# Editing a nanobody against a DUF2442 domain protein

Target, a DUF2442 domain-containing protein from Alphaproteobacteria: MFESVIKAKHIDGYKIWLTFDDGSAGEIDLTRSLKNRGGVFRPLRNMEYFKKFKIENDTLSWNNGADLAPEFLYEMLKKETKNKTNLTKHA

Starting nanobody (VHH): QVQLQESGGGLVQAGGSLRLSCAASAATISTYTVGWYRQAPGKERAAAAAAYPSGTTRAADSVKGRFTISRDNAKNTVYLQMNSLKPEDTAVYYCAAKPPFMSKFDYWGQGTQVTVSS

A model of the two together, with the target as the first chain:
Amino acid sequence: MFESVIKAKHIDGYKIWLTFDDGSAGEIDLTRSLKNRGGVFRPLRNMEYFKKFKIENDTLSWNNGADLAPEFLYEMLKKETKNKTNLTKHA
Amino acid sequence: QVQLQESGGGLVQAGGSLRLSCAASAATISTYTVGWYRQAPGKERAAAAAAYPSGTTRAADSVKGRFTISRDNAKNTVYLQMNSLKPEDTAVYYCAAKPPFMSKFDYWGQGTQVTVSS
Repeated sequence: MFESVIKAKHIDGYKIWLTFDDGSAGEIDLTRSLKNRGGVFRPLRNMEYFKKFKIENDTLSWNNGADLAPEFLYEMLKKETKNKTNLTKHA
Repeated sequence: QVQLQESGGGLVQAGGSLRLSCAASAATISTYTVGWYRQAPGKERAAAAAAYPSGTTRAADSVKGRFTISRDNAKNTVYLQMNSLKPEDTAVYYCAAKPPFMSKFDYWGQGTQVTVSS
């Protein structure tokens, strides 16, 4: 919608490094996002299938038509960054 | 499942204001991403503003500072406050909703006409 993914790289498990068109970048973990989701998302529980993601229509996509909203991924990235910043401030 | 109904459109002079409402029924909208789209004559439908369940809001650059999207979860309603209206804001405005993880908006209102006269 307003957010655009321009790069994605698999890290480990369901963790992916994302880069957005505004320069925001970082690691997200899709474990919880994919748990108990059906339909076109069910094959993503298989790690070999999950790793075959691509960028299509400005977001993460898979060949079976599954995709994730770029604003959903962006919000997740911002939460992860905020959490790390808070932990660093209290260390 | 969720049903959306826009209201508040009409004719207004340039520089004026309008407030659009998007009333949702058949499901609670608080966990949905809601967007306002507009389609001007001869143009593609385009996103004007969005409200995420997190409370984050977004607006297109062409309306930033003039349009404000807001959400009233108690009334199951989303609003678009449109200030400093220009003739180029003339369009049919659509409310749309989706679960936050999904890319595609599956639920659309019927649209409400906004006409800004010079």

The site combines the target's N-terminal M1, F2 and E3, helical residues F41, E71, F72 and E75, and loop residues R37 and D67 to A69. It mixes acidic side chains with nonpolar surface. The binder's framework lies against the N-terminus, CDR2 reaches from there to E75, and CDR3 spans the rest.

Every structure and binding outcome here is computed, with nothing measured. Numbering runs sequentially along each chain and follows no antibody scheme. Edits are always in the binder.

## Trial 1: Y52->S

Y52 in CDR2 hydrogen-bonds to target E3 and rests against E3, E71 and E75. Serine is predicted to be strongly deleterious. S52 hydrogen-bonds only to E75, while binder T56 loses its bond to E75 and A50 loses target F2. A small polar group probably cannot replace the ring's broad contact.

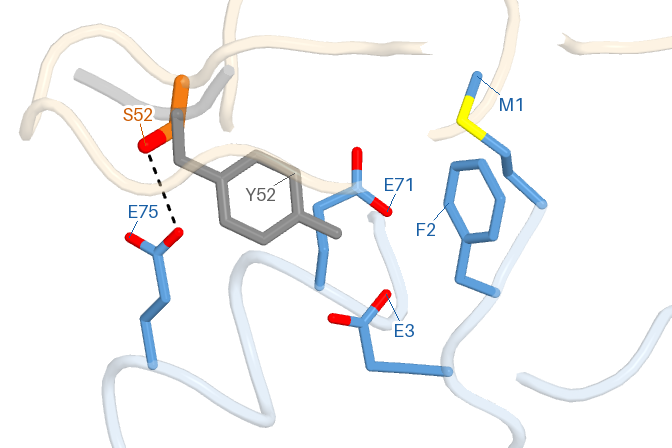
Y52->S with the old side chain in gray, the new one in orange, and target residues, including E3, E71 and E75, in blue. Throughout, dashed lines are the polar contacts of just the one model drawn; the description keeps to bonds found in a majority of the models.

## Trial 2: Y52->H/F101->L

The same tyrosine changes along with F101 in CDR3, which touches target R37, F41 and F72 and shares a backbone hydrogen bond with A69. The pair is predicted to be deleterious. L101 keeps those contacts and adds target L68, whereas H52 only grazes E75. Position 52 looks the likelier cause, though the edits are not separated here.

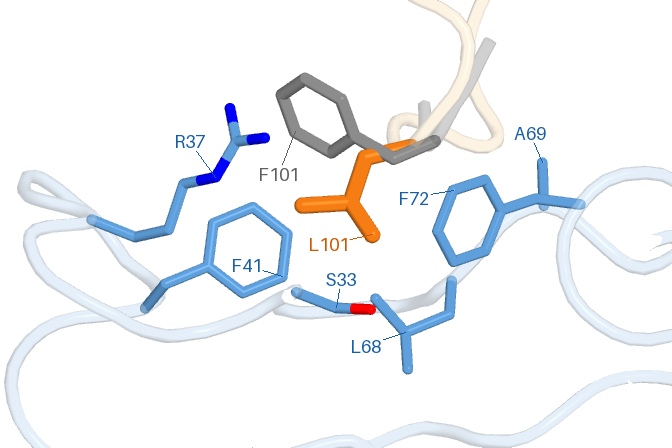
F101->L among target R37, F41, L68 and F72.

## Trial 3: K98->A

K98 in CDR3 forms a salt bridge with target E71. The prediction for alanine is strongly deleterious, and the binder can no longer be placed reliably. The charge pair may anchor CDR3.

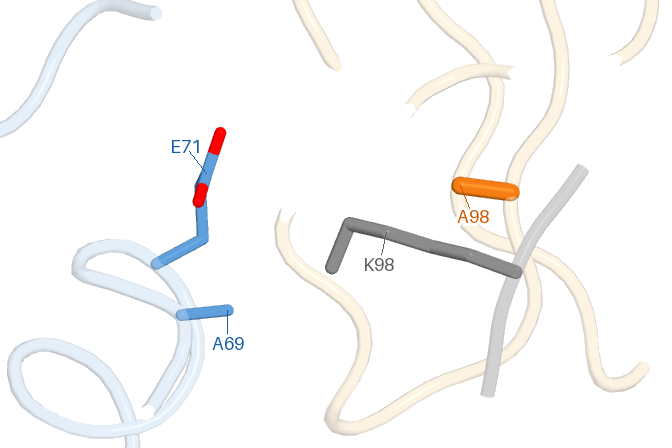
K98->A beside target A69 and E71.

## Trial 4: K98->E/F101->S

These edits replace the lysine paired with target E71 and the ring lying against R37, F41 and F72. Together they are predicted to be strongly deleterious, with no dependable binding geometry. Charge repulsion and lost nonpolar contact are both plausible, and their shares are unknown.

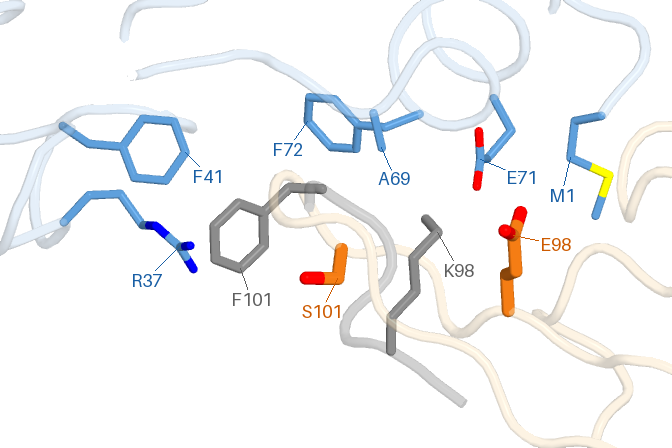
K98->E/F101->S with target R37, F41, E71 and F72.

## Trial 5: Y52->F

Phenylalanine keeps the ring of Y52 without the hydroxyl available for bonding to target E3. This is predicted to be strongly deleterious. F52 still meets E71 and E75 but leaves E3, and binder A50 loses target F2. The hydroxyl therefore seems to matter in its own right.

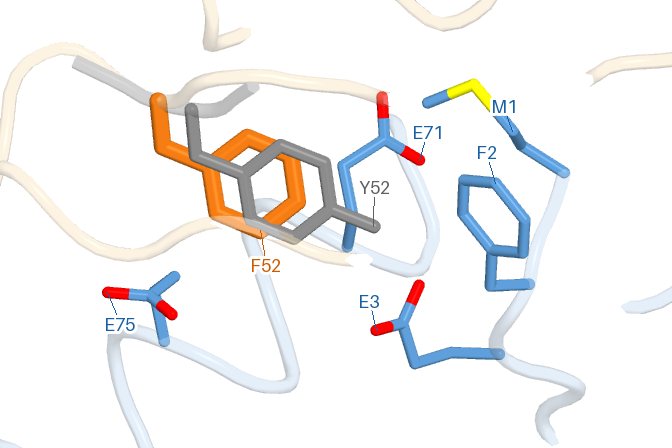
Y52->F near target F2, E3, E71 and E75.

## Trial 6: Y52->N

Asparagine puts an amide where Y52 spans target E3, E71 and E75. The predicted effect is strongly deleterious. N52 touches and hydrogen-bonds to E75 alone, and is probably too short to bridge the glutamates. The starting sequence remains the best design so far.

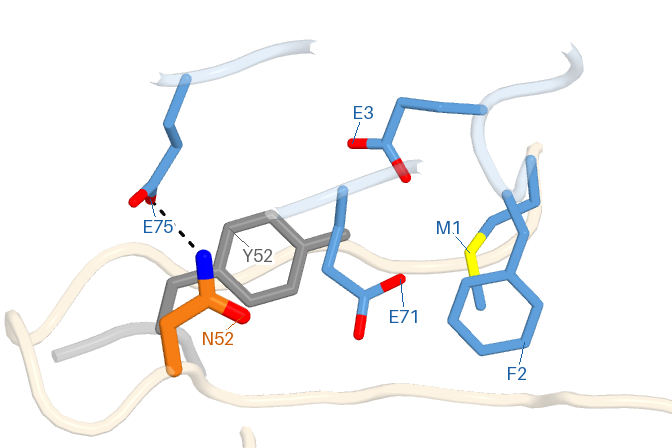
Y52->N facing target E3, E71 and E75.

## Trial 7: T56->M/S103->V

T56 in CDR2 hydrogen-bonds to target E75, and S103 in CDR3 to target D67. The combination is predicted to be beneficial and becomes the best design so far. Packing replaces those bonds: M56 meets target Y74, and V103 sits against D67 and L68. Binder M102 loses target F41. Added nonpolar contact may explain the gain, but neither edit can yet take the credit.

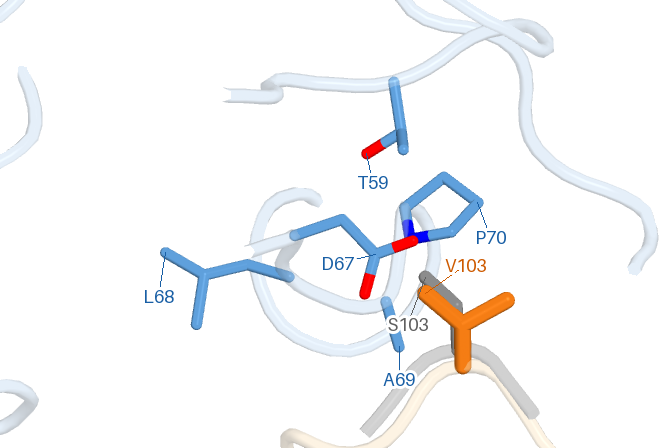
S103->V beside target D67, L68 and A69.

## Trial 8: K98->L

Leucine puts an uncharged aliphatic chain in place of the lysine that pairs with target E71. It is predicted to be strongly deleterious, leaving the binder's placement uncertain. Nonpolar bulk apparently cannot stand in for the charge.

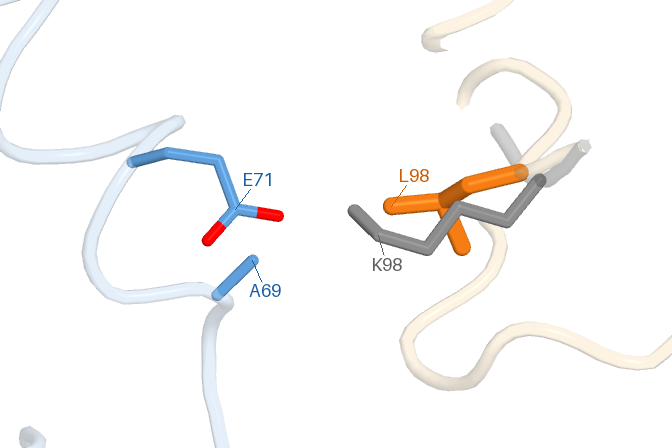
K98->L laid onto the earlier design's pose, near target A69 and E71.

## Trial 9: V103->I

V103 touches target D67 and L68, and isoleucine extends it by one carbon. The edit is predicted to be strongly deleterious. I103 retains those partners and adds A69, so the contacts do not explain the result. A tight space is one possibility.

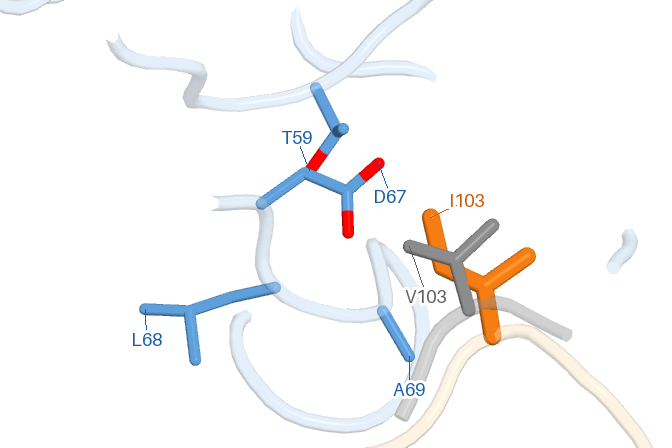
V103->I against target D67, L68 and A69.

## Trial 10: V103->A

Alanine trims the branches from the same valine, next to target D67 and L68. Its predicted effect is strongly deleterious. A103 touches D67 and makes a backbone hydrogen bond to it, but loses L68. Elsewhere, binder M102 regains target F41 and M56 leaves target Y74. Taken with isoleucine, this suggests a narrow size preference.

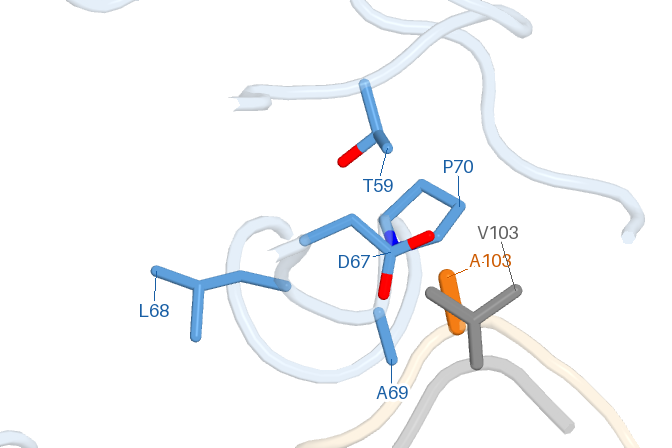
V103->A alongside target D67, L68 and P70.

## Trial 11: Y52->W/F101->W

Tryptophan replaces both Y52, among target E3, E71 and E75, and F101, against R37, F41 and F72. The pair is predicted to be deleterious. W101 preserves the old contacts, while W52 touches target F2 and E71 and gives up E3 and E75. Binder A47 loses target F2, and A50 loses M1 and F2, although M56 picks up E71 and M102 picks up F41. The larger ring at 52 may disturb the fit around the target's N-terminus, but neither edit is isolated.

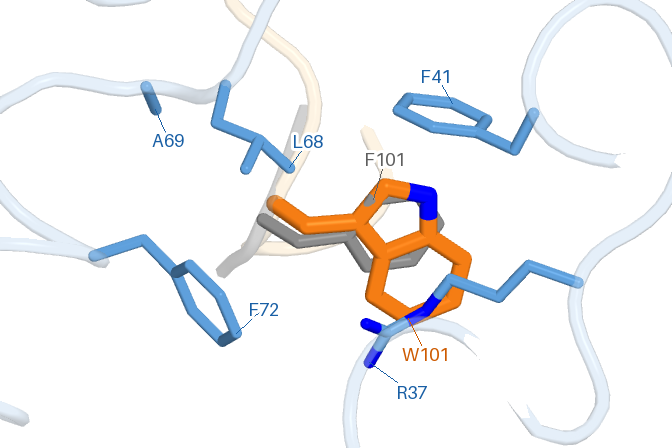
F101->W among target R37, F41 and F72.

## Trial 12: M56->L

M56 rests on target Y74. Leucine is predicted to be neutral, so methionine stays. L56 touches target E75 instead, perhaps trading one modest contact for another.

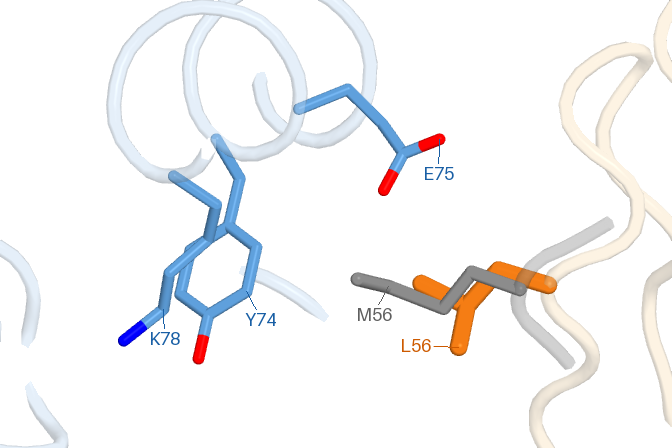
M56->L near target Y74, E75 and K78.

## Trial 13: Y52->H

Histidine, now as a single edit, replaces the tyrosine spanning target E3, E71 and E75. The prediction is strongly deleterious. H52 touches only E71, while binder R58 adds packing against E3. The smaller ring probably lacks the reach of tyrosine's hydroxyl. Trial 2 has a milder penalty, but its different background prevents crediting L101.

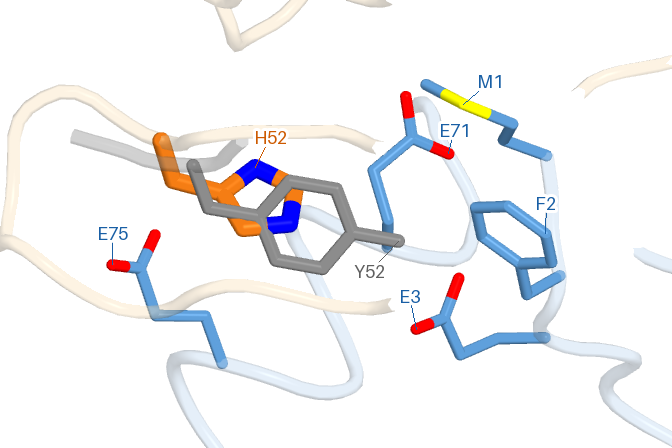
Y52->H with target E3, E71 and E75.

## Trial 14: M56->T

M56, against target Y74, returns to the original threonine. This is predicted to be beneficial and is carried forward. T56 recovers its hydrogen bond to target E75, which likely suits this acidic spot better than packing by methionine or leucine. The best design so far now differs from the start only by S103->V, which points to valine as the source of the gain in trial 7.

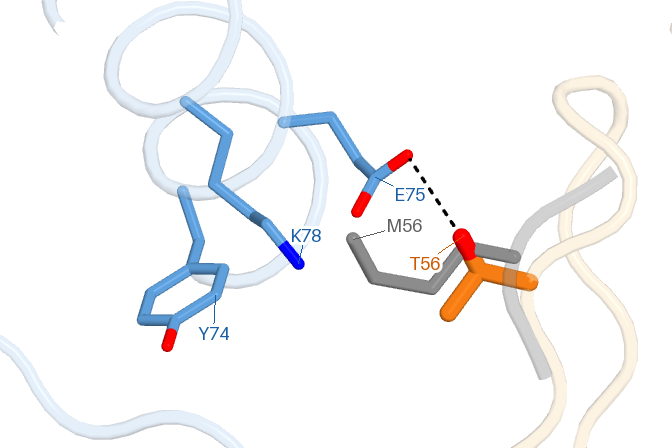
M56->T beside target Y74, E75 and K78.

## Trial 15: A50->G/Y52->E

A50 in CDR2 lies against target M1 and F2, and Y52 against E3, E71 and E75. These edits are predicted to be strongly deleterious. G50 only brushes F2. E52 touches E71 and E75, bringing its negative charge close to that of E71, and binder R58 adds packing on E3. Repulsion and lost packing may both contribute.

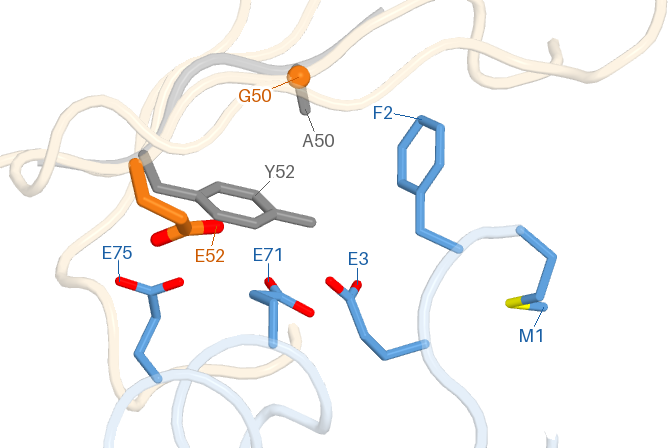
A50->G/Y52->E with target M1, F2, E3, E71 and E75.

## Trial 16: K98->N

A neutral amide replaces the lysine bridging to target E71. Asparagine is predicted to be strongly deleterious, and no trustworthy bound arrangement emerges. Every replacement tried here removes the positive charge, which suggests that the salt bridge is what matters.

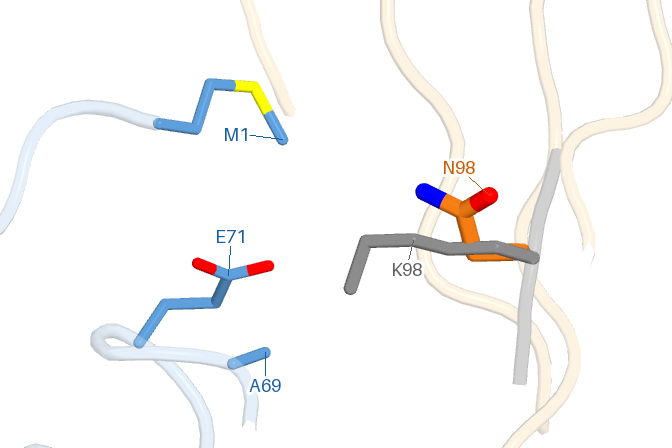
K98->N laid onto the earlier design's pose, with target M1, A69 and E71.

## Trial 17: P99->D

P99 in CDR3 has no persistent contact with the target. Aspartate is predicted to be beneficial and is kept. D99 forms a salt bridge with target R37, while binder F101 gains target S33 and M102 regains F41. The new charge pair is the likely reason, though removing proline may also let the loop settle differently.

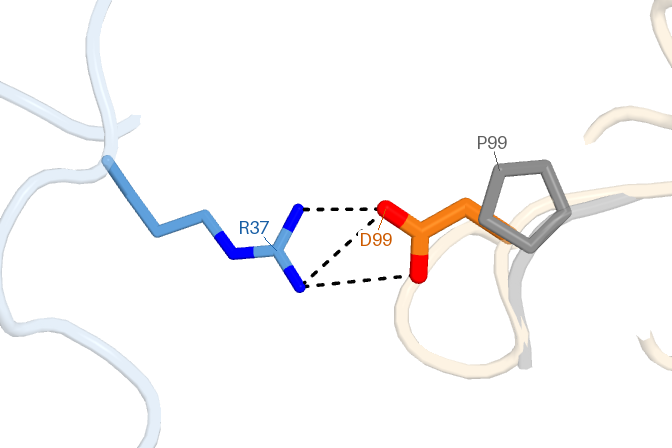
P99->D beside target R37.

## The final design: P99->D/S103->V

The overall best sequence: QVQLQESGGGLVQAGGSLRLSCAASAATISTYTVGWYRQAPGKERAAAAAAYPSGTTRAADSVKGRFTISRDNAKNTVYLQMNSLKPEDTAVYYCAAKDPFMVKFDYWGQGTQVTVSS

Relative to the start, its two edits together are predicted to be strongly beneficial, and the interface is modelled with confidence.

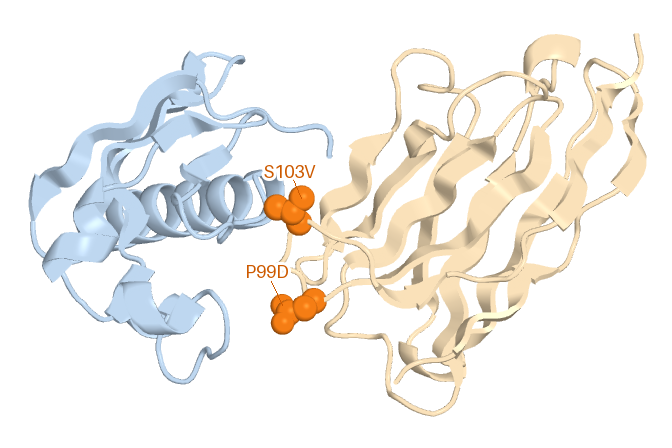
The final complex, with the target in pale blue, the binder in pale orange, and the side chains from P99->D/S103->V as orange spheres.

## What the predictions favor

The predictions favor matched charges, with binder K98 opposite target E71, D99 opposite R37, and R58 opposite E3. In CDR2 they favor tyrosine at 52, apparently for both its ring and its hydroxyl, and threonine at 56, which joins S54 in hydrogen-bonding to target E75.

Nonpolar contacts complete the modelled interface. Binder F101 lies among target S33, L34, R37, F41, L68 and F72, with its backbone bonded to A69, and binder M102 also touches F41. Leucine and tryptophan retain the main contacts at 101, but neither is tested alone. At 103, valine fares best of the residues tried against target D67 and L68. Binder A47, A50 and F105 cover the target's N-terminus, though their individual contributions are not isolated.

The predictions argue against removing the positive charge at 98, replacing Y52 even with another aromatic, and making V103 larger or smaller. Acidic residues near target E71 also look unfavorable, although they appear only in paired edits.